User: The surface this minibinder covers is a stretch of helices, mixing hydrophobic and charged side chains, on an Acetobacter protein containing a lysozyme inhibitor LprI N-terminal domain.

Target: MTCPLSAQVVATRQRKAATQRKIGLFQAMADTLFIRADEQERWREACEASNNPDGAGTWQRLANHTRNEAHEYVRRIDLLQENLR

Starting binder, 63 residues: MSAEARKLLQKYLAALTEDERTFQAILKDLQNDGEAEQDDIRDTQDFIAGLQEIMAAVRKALA

Folding the sequences together gives this model.
């Protein structure tokens, strides 16, 4: 006969596993976005080198937005890690 | 646009395409996983949509 405490241990392990999966997902997303932001910054530099300030401005705004989104995923990871204590 | 700039954008578009393929595979795995949370599926779908928006901007620049 399974006691109620054993069921609570299984449920807690499942909740922690689900949280760890979400952390892994958000980590993959943040890493991808940081790499993309670095590439967008290089494109901004290419636009400046070719005297295309409108293009440079567009890529700078995109890189800033992409980096901010990556940081949002990092904040979510920090919150989830606190829940794992 | 210069040949070097076009080559850089083409490499960037290829990288974004590979990223989308990675996350489409993750999404398919989540959808096939009976234990996956709907929030994880939605978050992955939203991320893919964001990649597609960036890819559209790059394709426009290459046009």
């Amino acid at each position: 006969m399974t006691c109620p405490l054993s069921a609570q241990v299984v449920a807690t392990r499942q909740r922690k596993a689900a949280t760890q999966r979400k952390i892994g997902l958000f980590q993959a997303m943040a890493d991808t976005l940081f790499i993309r932001a670095d590439e967008q910054e290089r494109w901004r530099e290419a636009c400046e080198a070719s005297n295309n300030p409108d293009g440079a401005g567009t890529w700078q705004r995109l890189a800033n937005h992409t980096r901010n989104e990556a940081h949002e995923y990092v904040r979510r990871i920090d919150l989830l890690q606190e829940n794992l204590r | 646009m210069s040949a070097e700039a076009r080559k850089l954008l083409q490499k960037y578009l290829a990288a974004l395409t590979e990223d989308e393929r990675t996350f489409q595979a993750i999404l398919k795995d989540l959808q096939n996983d009976g234990e996956a949370e709907q929030d994880d599926i939605r978050d992955t779908q939203d991320f893919i949509a964001g990649l597609q928006e960036i890819m559209a901007a790059v394709r426009k620049a290459l046009a």

How do the two meet?

Advisor: Two binder helices and their connecting loop lie against the target. All structures and outcomes here are computed, and none has been checked by experiment. Each mutant is made from the best design so far and compared with it.

User: What does F47Y do in the binder's second helix?

Advisor: F47Y is predicted to be strongly deleterious. The phenylalanine rests against target M29, T32, L33 and Y73. Tyrosine keeps M29 and L33 and hydrogen-bonds to the M29 backbone, but loses T32 and Y73. Accommodating the hydroxyl probably displaces the ring in this largely hydrophobic patch.

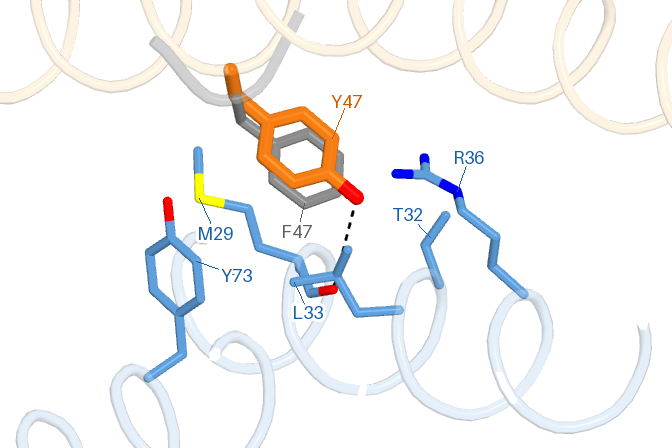
F47Y, with the old side chain gray, the new one orange, and target M29, T32, L33, R36 and Y73 blue. In every panel, a dashed line is a polar contact in that particular model; the text goes by what most predictions agree on, which may be fewer bonds.

User: And E35D, in the loop?

Advisor: E35D is predicted to be neutral, so glutamate stays. It only grazes target R21, whereas the shorter aspartate makes a backbone hydrogen bond with that residue, to no evident advantage.

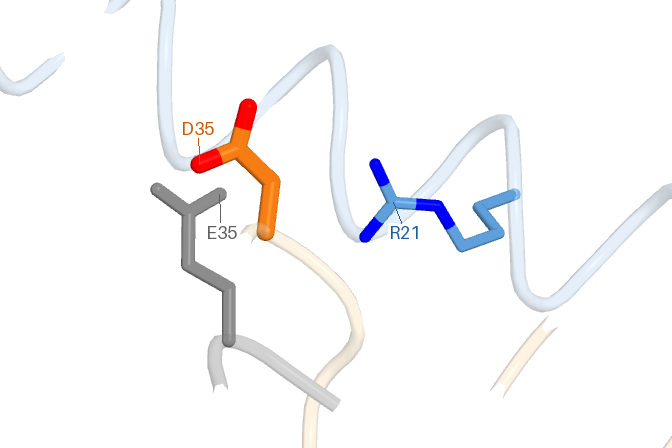
E35D beside target R21.

User: What about T44Y, in the second helix?

Advisor: T44Y ranks far lower. Threonine lightly brushes target L25 and M29, and with tyrosine the binder cannot be placed reliably. There may be too little room here for a large ring.

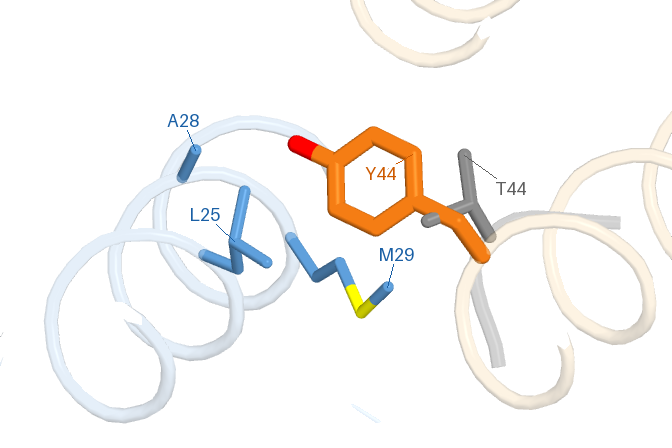
T44Y with target L25, A28 and M29.

User: How does F47L fare?

Advisor: This mutant also ranks far lower. Phenylalanine's packing against target M29, T32, L33 and Y73 gives way to an uncertain binding mode. Leucine is hydrophobic too, so the patch seems to need the ring's size and flat shape.

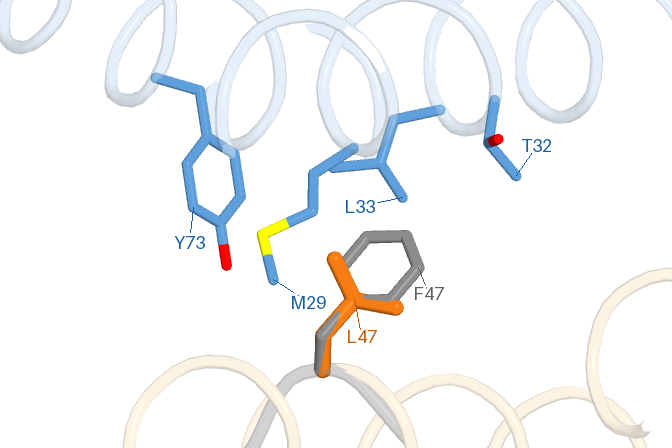
F47L laid onto the earlier design's pose, with target M29, T32, L33 and Y73.

User: What happens with L16D, in the first helix?

Advisor: The prediction for L16D is neutral, and it is not kept. Leucine has no consistent partner, while aspartate forms a salt bridge with target R36. Binder D19 already pairs with that arginine, so another acid may add little.

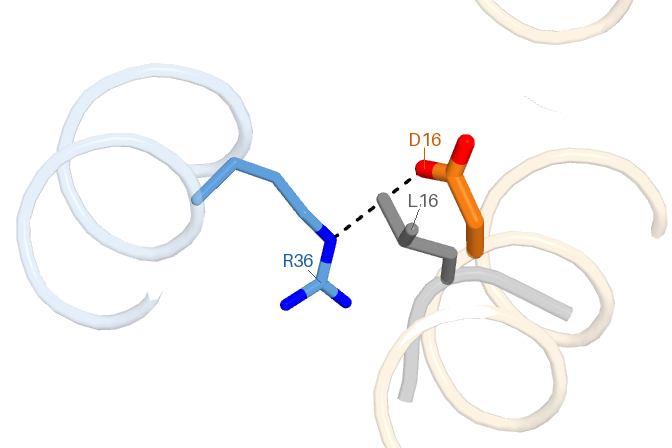
L16D beside target R36.

User: And Y12L, on the same helix?

Advisor: Y12L ranks about level, so tyrosine remains. It hydrogen-bonds to target Q40 and leans on W59, while leucine gives up that bond and lies against target E39 and W59. The hydrogen bond appears dispensable when suitable packing remains.

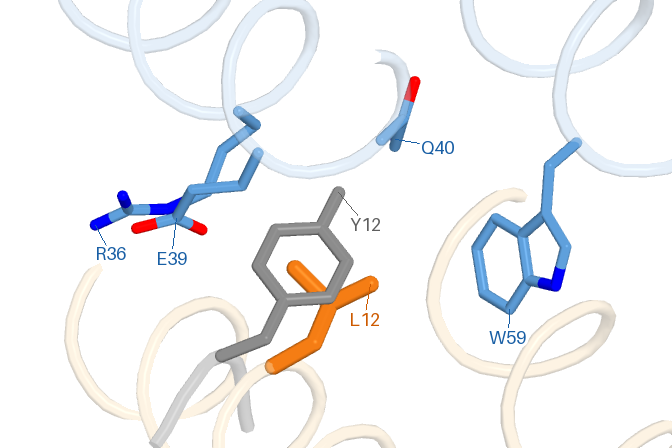
Y12L with target R36, E39, Q40 and W59.

User: What does D39S do in the second helix?

Advisor: D39S is predicted to be beneficial, and this mutant becomes the best design so far. Aspartate scarcely reaches target K22, despite their opposite charges, whereas serine hydrogen-bonds to it. Binder E35 also gains a backbone hydrogen bond with target R21. In this design, the small polar side chain may help the neighboring loop settle.

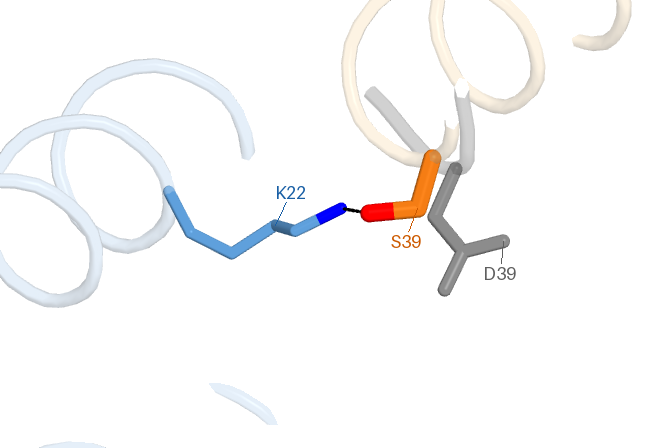
D39S beside target K22.

User: How about Y12W?

Advisor: Y12W ranks lower. Tyrosine now nestles against target R36, W43 and W59 and hydrogen-bonds to Q40. Tryptophan touches target Q40, W59 and L62, losing the bond and the R36 and W43 contacts. Since leucine is tolerated without that bond, the bulkier ring's fit is the likelier problem.

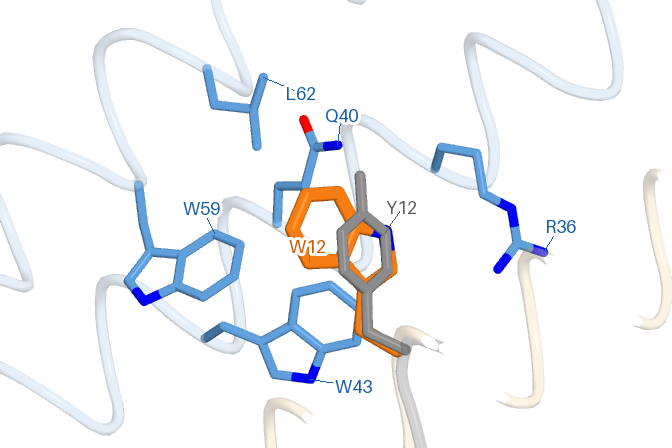
Y12W with target R36, Q40, W43, W59 and L62.

User: And F23D, in the first helix?

Advisor: F23D is predicted to be strongly deleterious. Phenylalanine covers target A28, M29 and T32, but aspartate makes no lasting contact, and binder D19 stops packing against T32. A new salt bridge from binder E35 to target R21 does not compensate. A short, charged side chain probably suits this mostly nonpolar surface poorly.

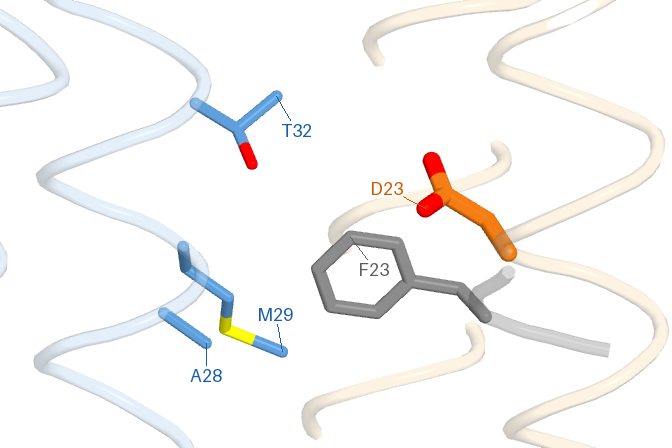
F23D with target A28, M29 and T32.

User: What comes of S39W?

Advisor: It ranks lower, so serine stays. Tryptophan only skims target K22, losing serine's hydrogen bond, and the backbone bond between binder E35 and target R21 goes too. Elsewhere, binder L9 and Y12 gain packing on target W43 and E39, respectively, but bulk seems unwelcome at this polar edge.

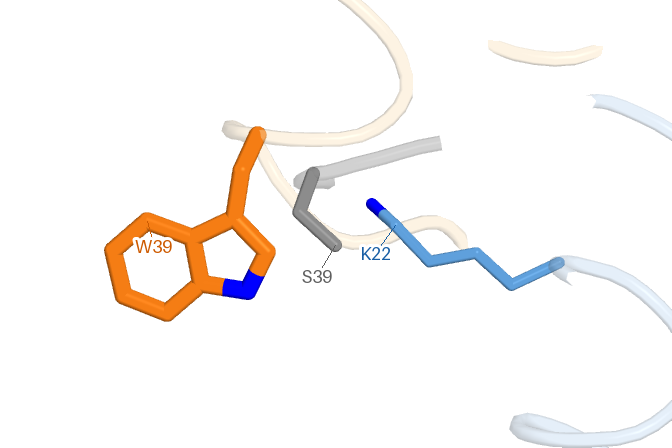
S39W beside target K22.

User: What about L9Y, early in the first helix?

Advisor: L9Y ranks higher and is carried forward with D39S. Both leucine and tyrosine lie against target W59, so the contacts alone do not explain the gain. An aromatic ring may match tryptophan's broad surface better.

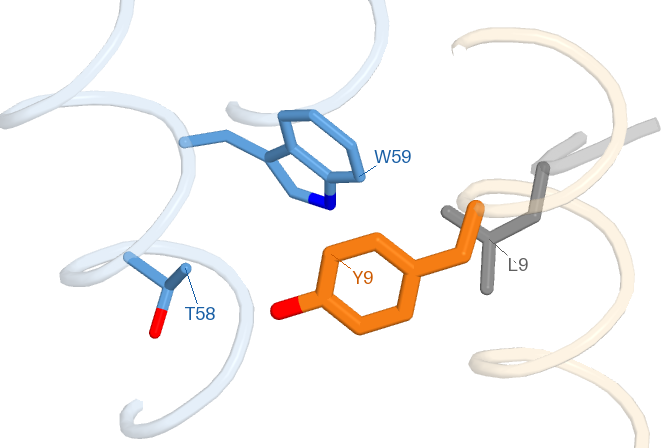
L9Y with target T58 and W59.

User: And I54K, in the second helix?

Advisor: I54K is predicted to be beneficial, making L9Y+D39S+I54K the best design so far. Isoleucine has no stable contact with the target, while lysine forms a salt bridge with target E69. Its long, positively charged side chain plausibly extends the interface to that acid.

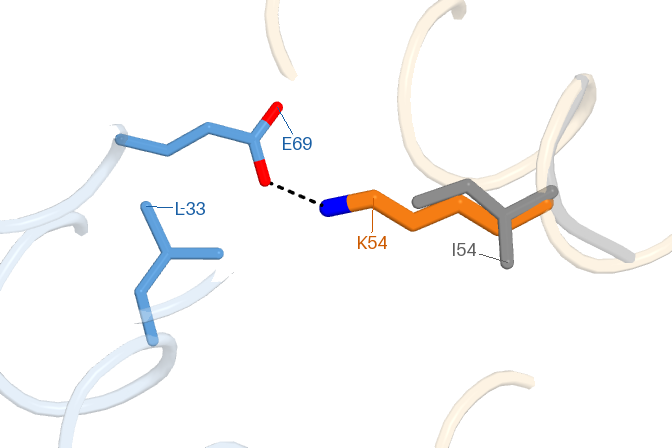
I54K with target L33 and E69.

User: How does E35Y compare?

Advisor: The ranking hardly moves with E35Y, and it is not adopted. Glutamate and tyrosine both make a backbone hydrogen bond with target R21, as aspartate does, which suggests that the side chain matters little here.

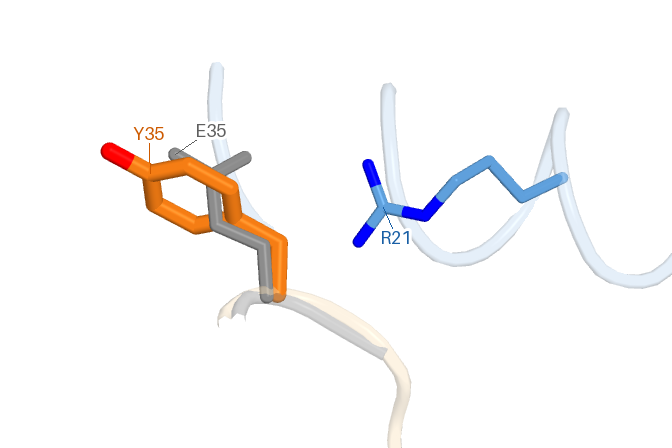
E35Y beside target R21.

User: What about E37V, also in the loop?

Advisor: E37V is predicted to be neutral and is left out. Either side chain only brushes target A18. The backbone bond from binder E35 to target R21 disappears without apparent cost.

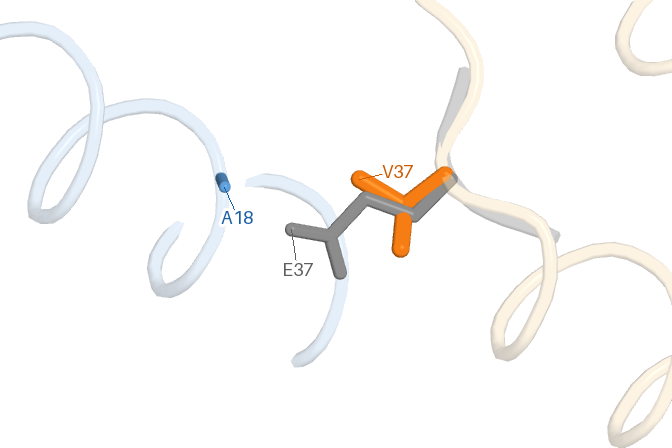
E37V beside target A18.

User: What if S39D restores the aspartate?

Advisor: S39D ranks about the same, and serine is retained. Aspartate keeps a backbone hydrogen bond with target K22, but serine's side-chain bond is lost, as is binder E35's bond to target R21. Serine's earlier advantage may therefore depend on the rest of the design; the contacts do not show why.

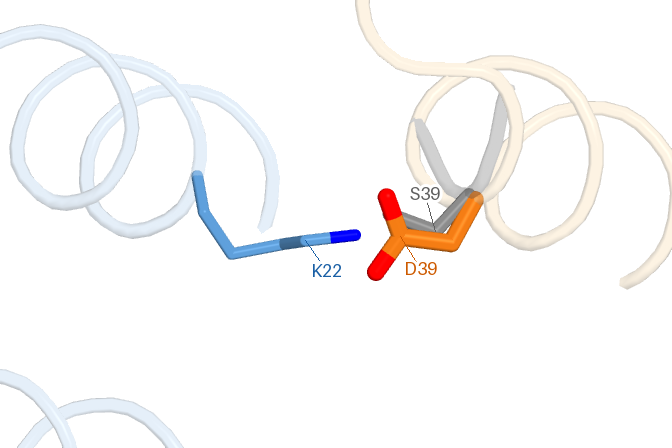
S39D beside target K22.

User: And K11I, in the first helix?

Advisor: This mutation is predicted to be neutral, so lysine stays. Both residues rest on target W43. Lysine's hydrocarbon stem presumably offers much the same nonpolar contact as isoleucine.

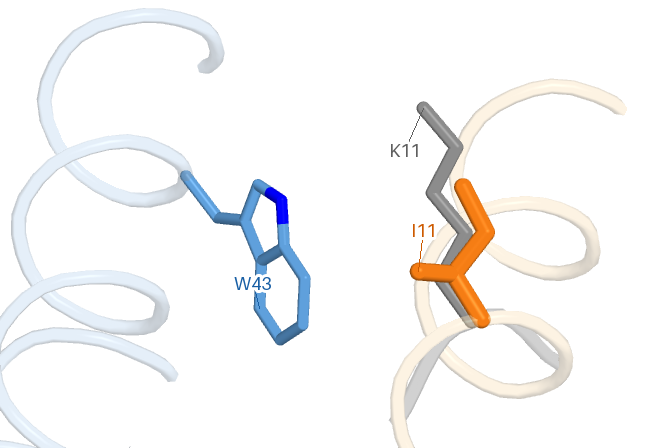
K11I beside target W43.

User: What does F23I do?

Advisor: F23I ranks level with the best design so far and is not kept. Phenylalanine's packing on target A28, M29 and T32 shrinks to a light touch on T32, while binder L30 gains contact with target L25. That may compensate, and unlike aspartate, isoleucine keeps the position hydrophobic.

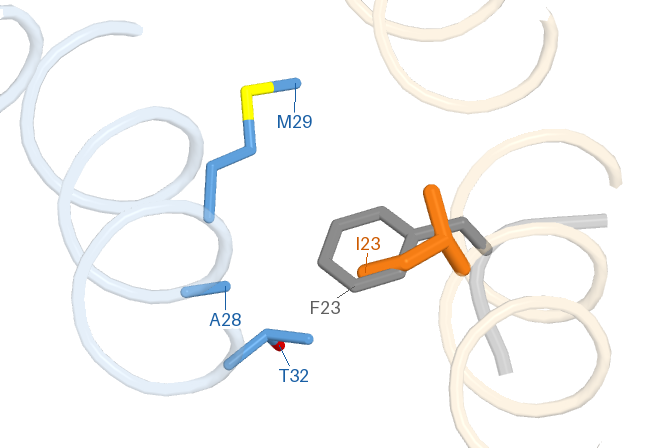
F23I with target A28, M29 and T32.

User: How about F47R?

Advisor: F47R ranks far lower. Arginine keeps target L33 and forms a salt bridge with E69, but gives up M29, T32 and Y73. Binder L30 gains contact with target L25, and binder E37 and D40 make new contacts with target K22. Meanwhile, binder Y9 loses target W59, and binder Y12 loses target Q40. Replacing the ring with a charge seems to shift the whole binder.

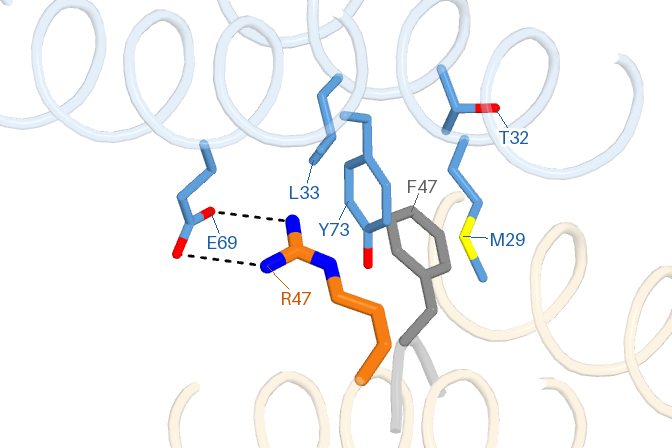
F47R with target M29, T32, L33, E69 and Y73.

User: Which design is best overall?

Advisor: L9Y+D39S+I54K, which ranks far higher than the start and has a confidently predicted interface.

Its sequence: MSAEARKLYQKYLAALTEDERTFQAILKDLQNDGEAEQSDIRDTQDFIAGLQEKMAAVRKALA

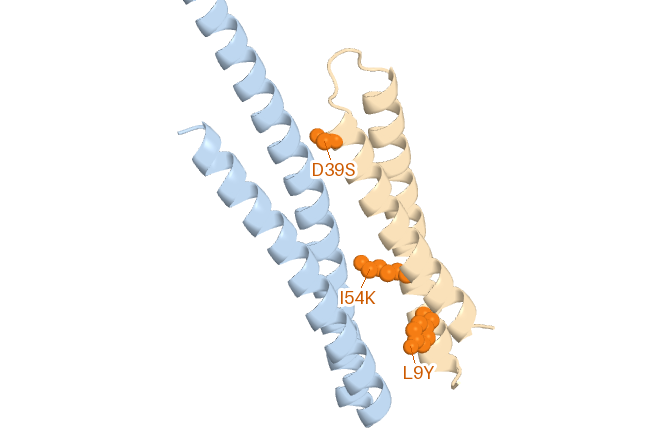
The whole final complex, with the target pale blue, the binder pale orange and the L9Y+D39S+I54K side chains as orange spheres.

User: What does this target want from a binder?

Advisor: At the center, the predictions favor binder F47 against target M29, T32, L33 and Y73, with a hydrophobic residue nearby at binder position 23. Around target W43 and W59, binder L8, Y9, K11 and Y12 supply packing, with tyrosine preferred over leucine at 9 and either accepted at 12.

The favored design also pairs charges: binder D19 with target R36, binder D40 and D43 with target K22, and binder K54 with target E69. Of these, only K54 is tested by mutation. Serine at binder position 39 suits target K22, though its advantage over aspartate is inconsistent, and the loop mutations change little.

On the binder, the predictions argue against tyrosine, leucine or arginine at 47, aspartate at 23, tyrosine at 44, and tryptophan at 12 or 39.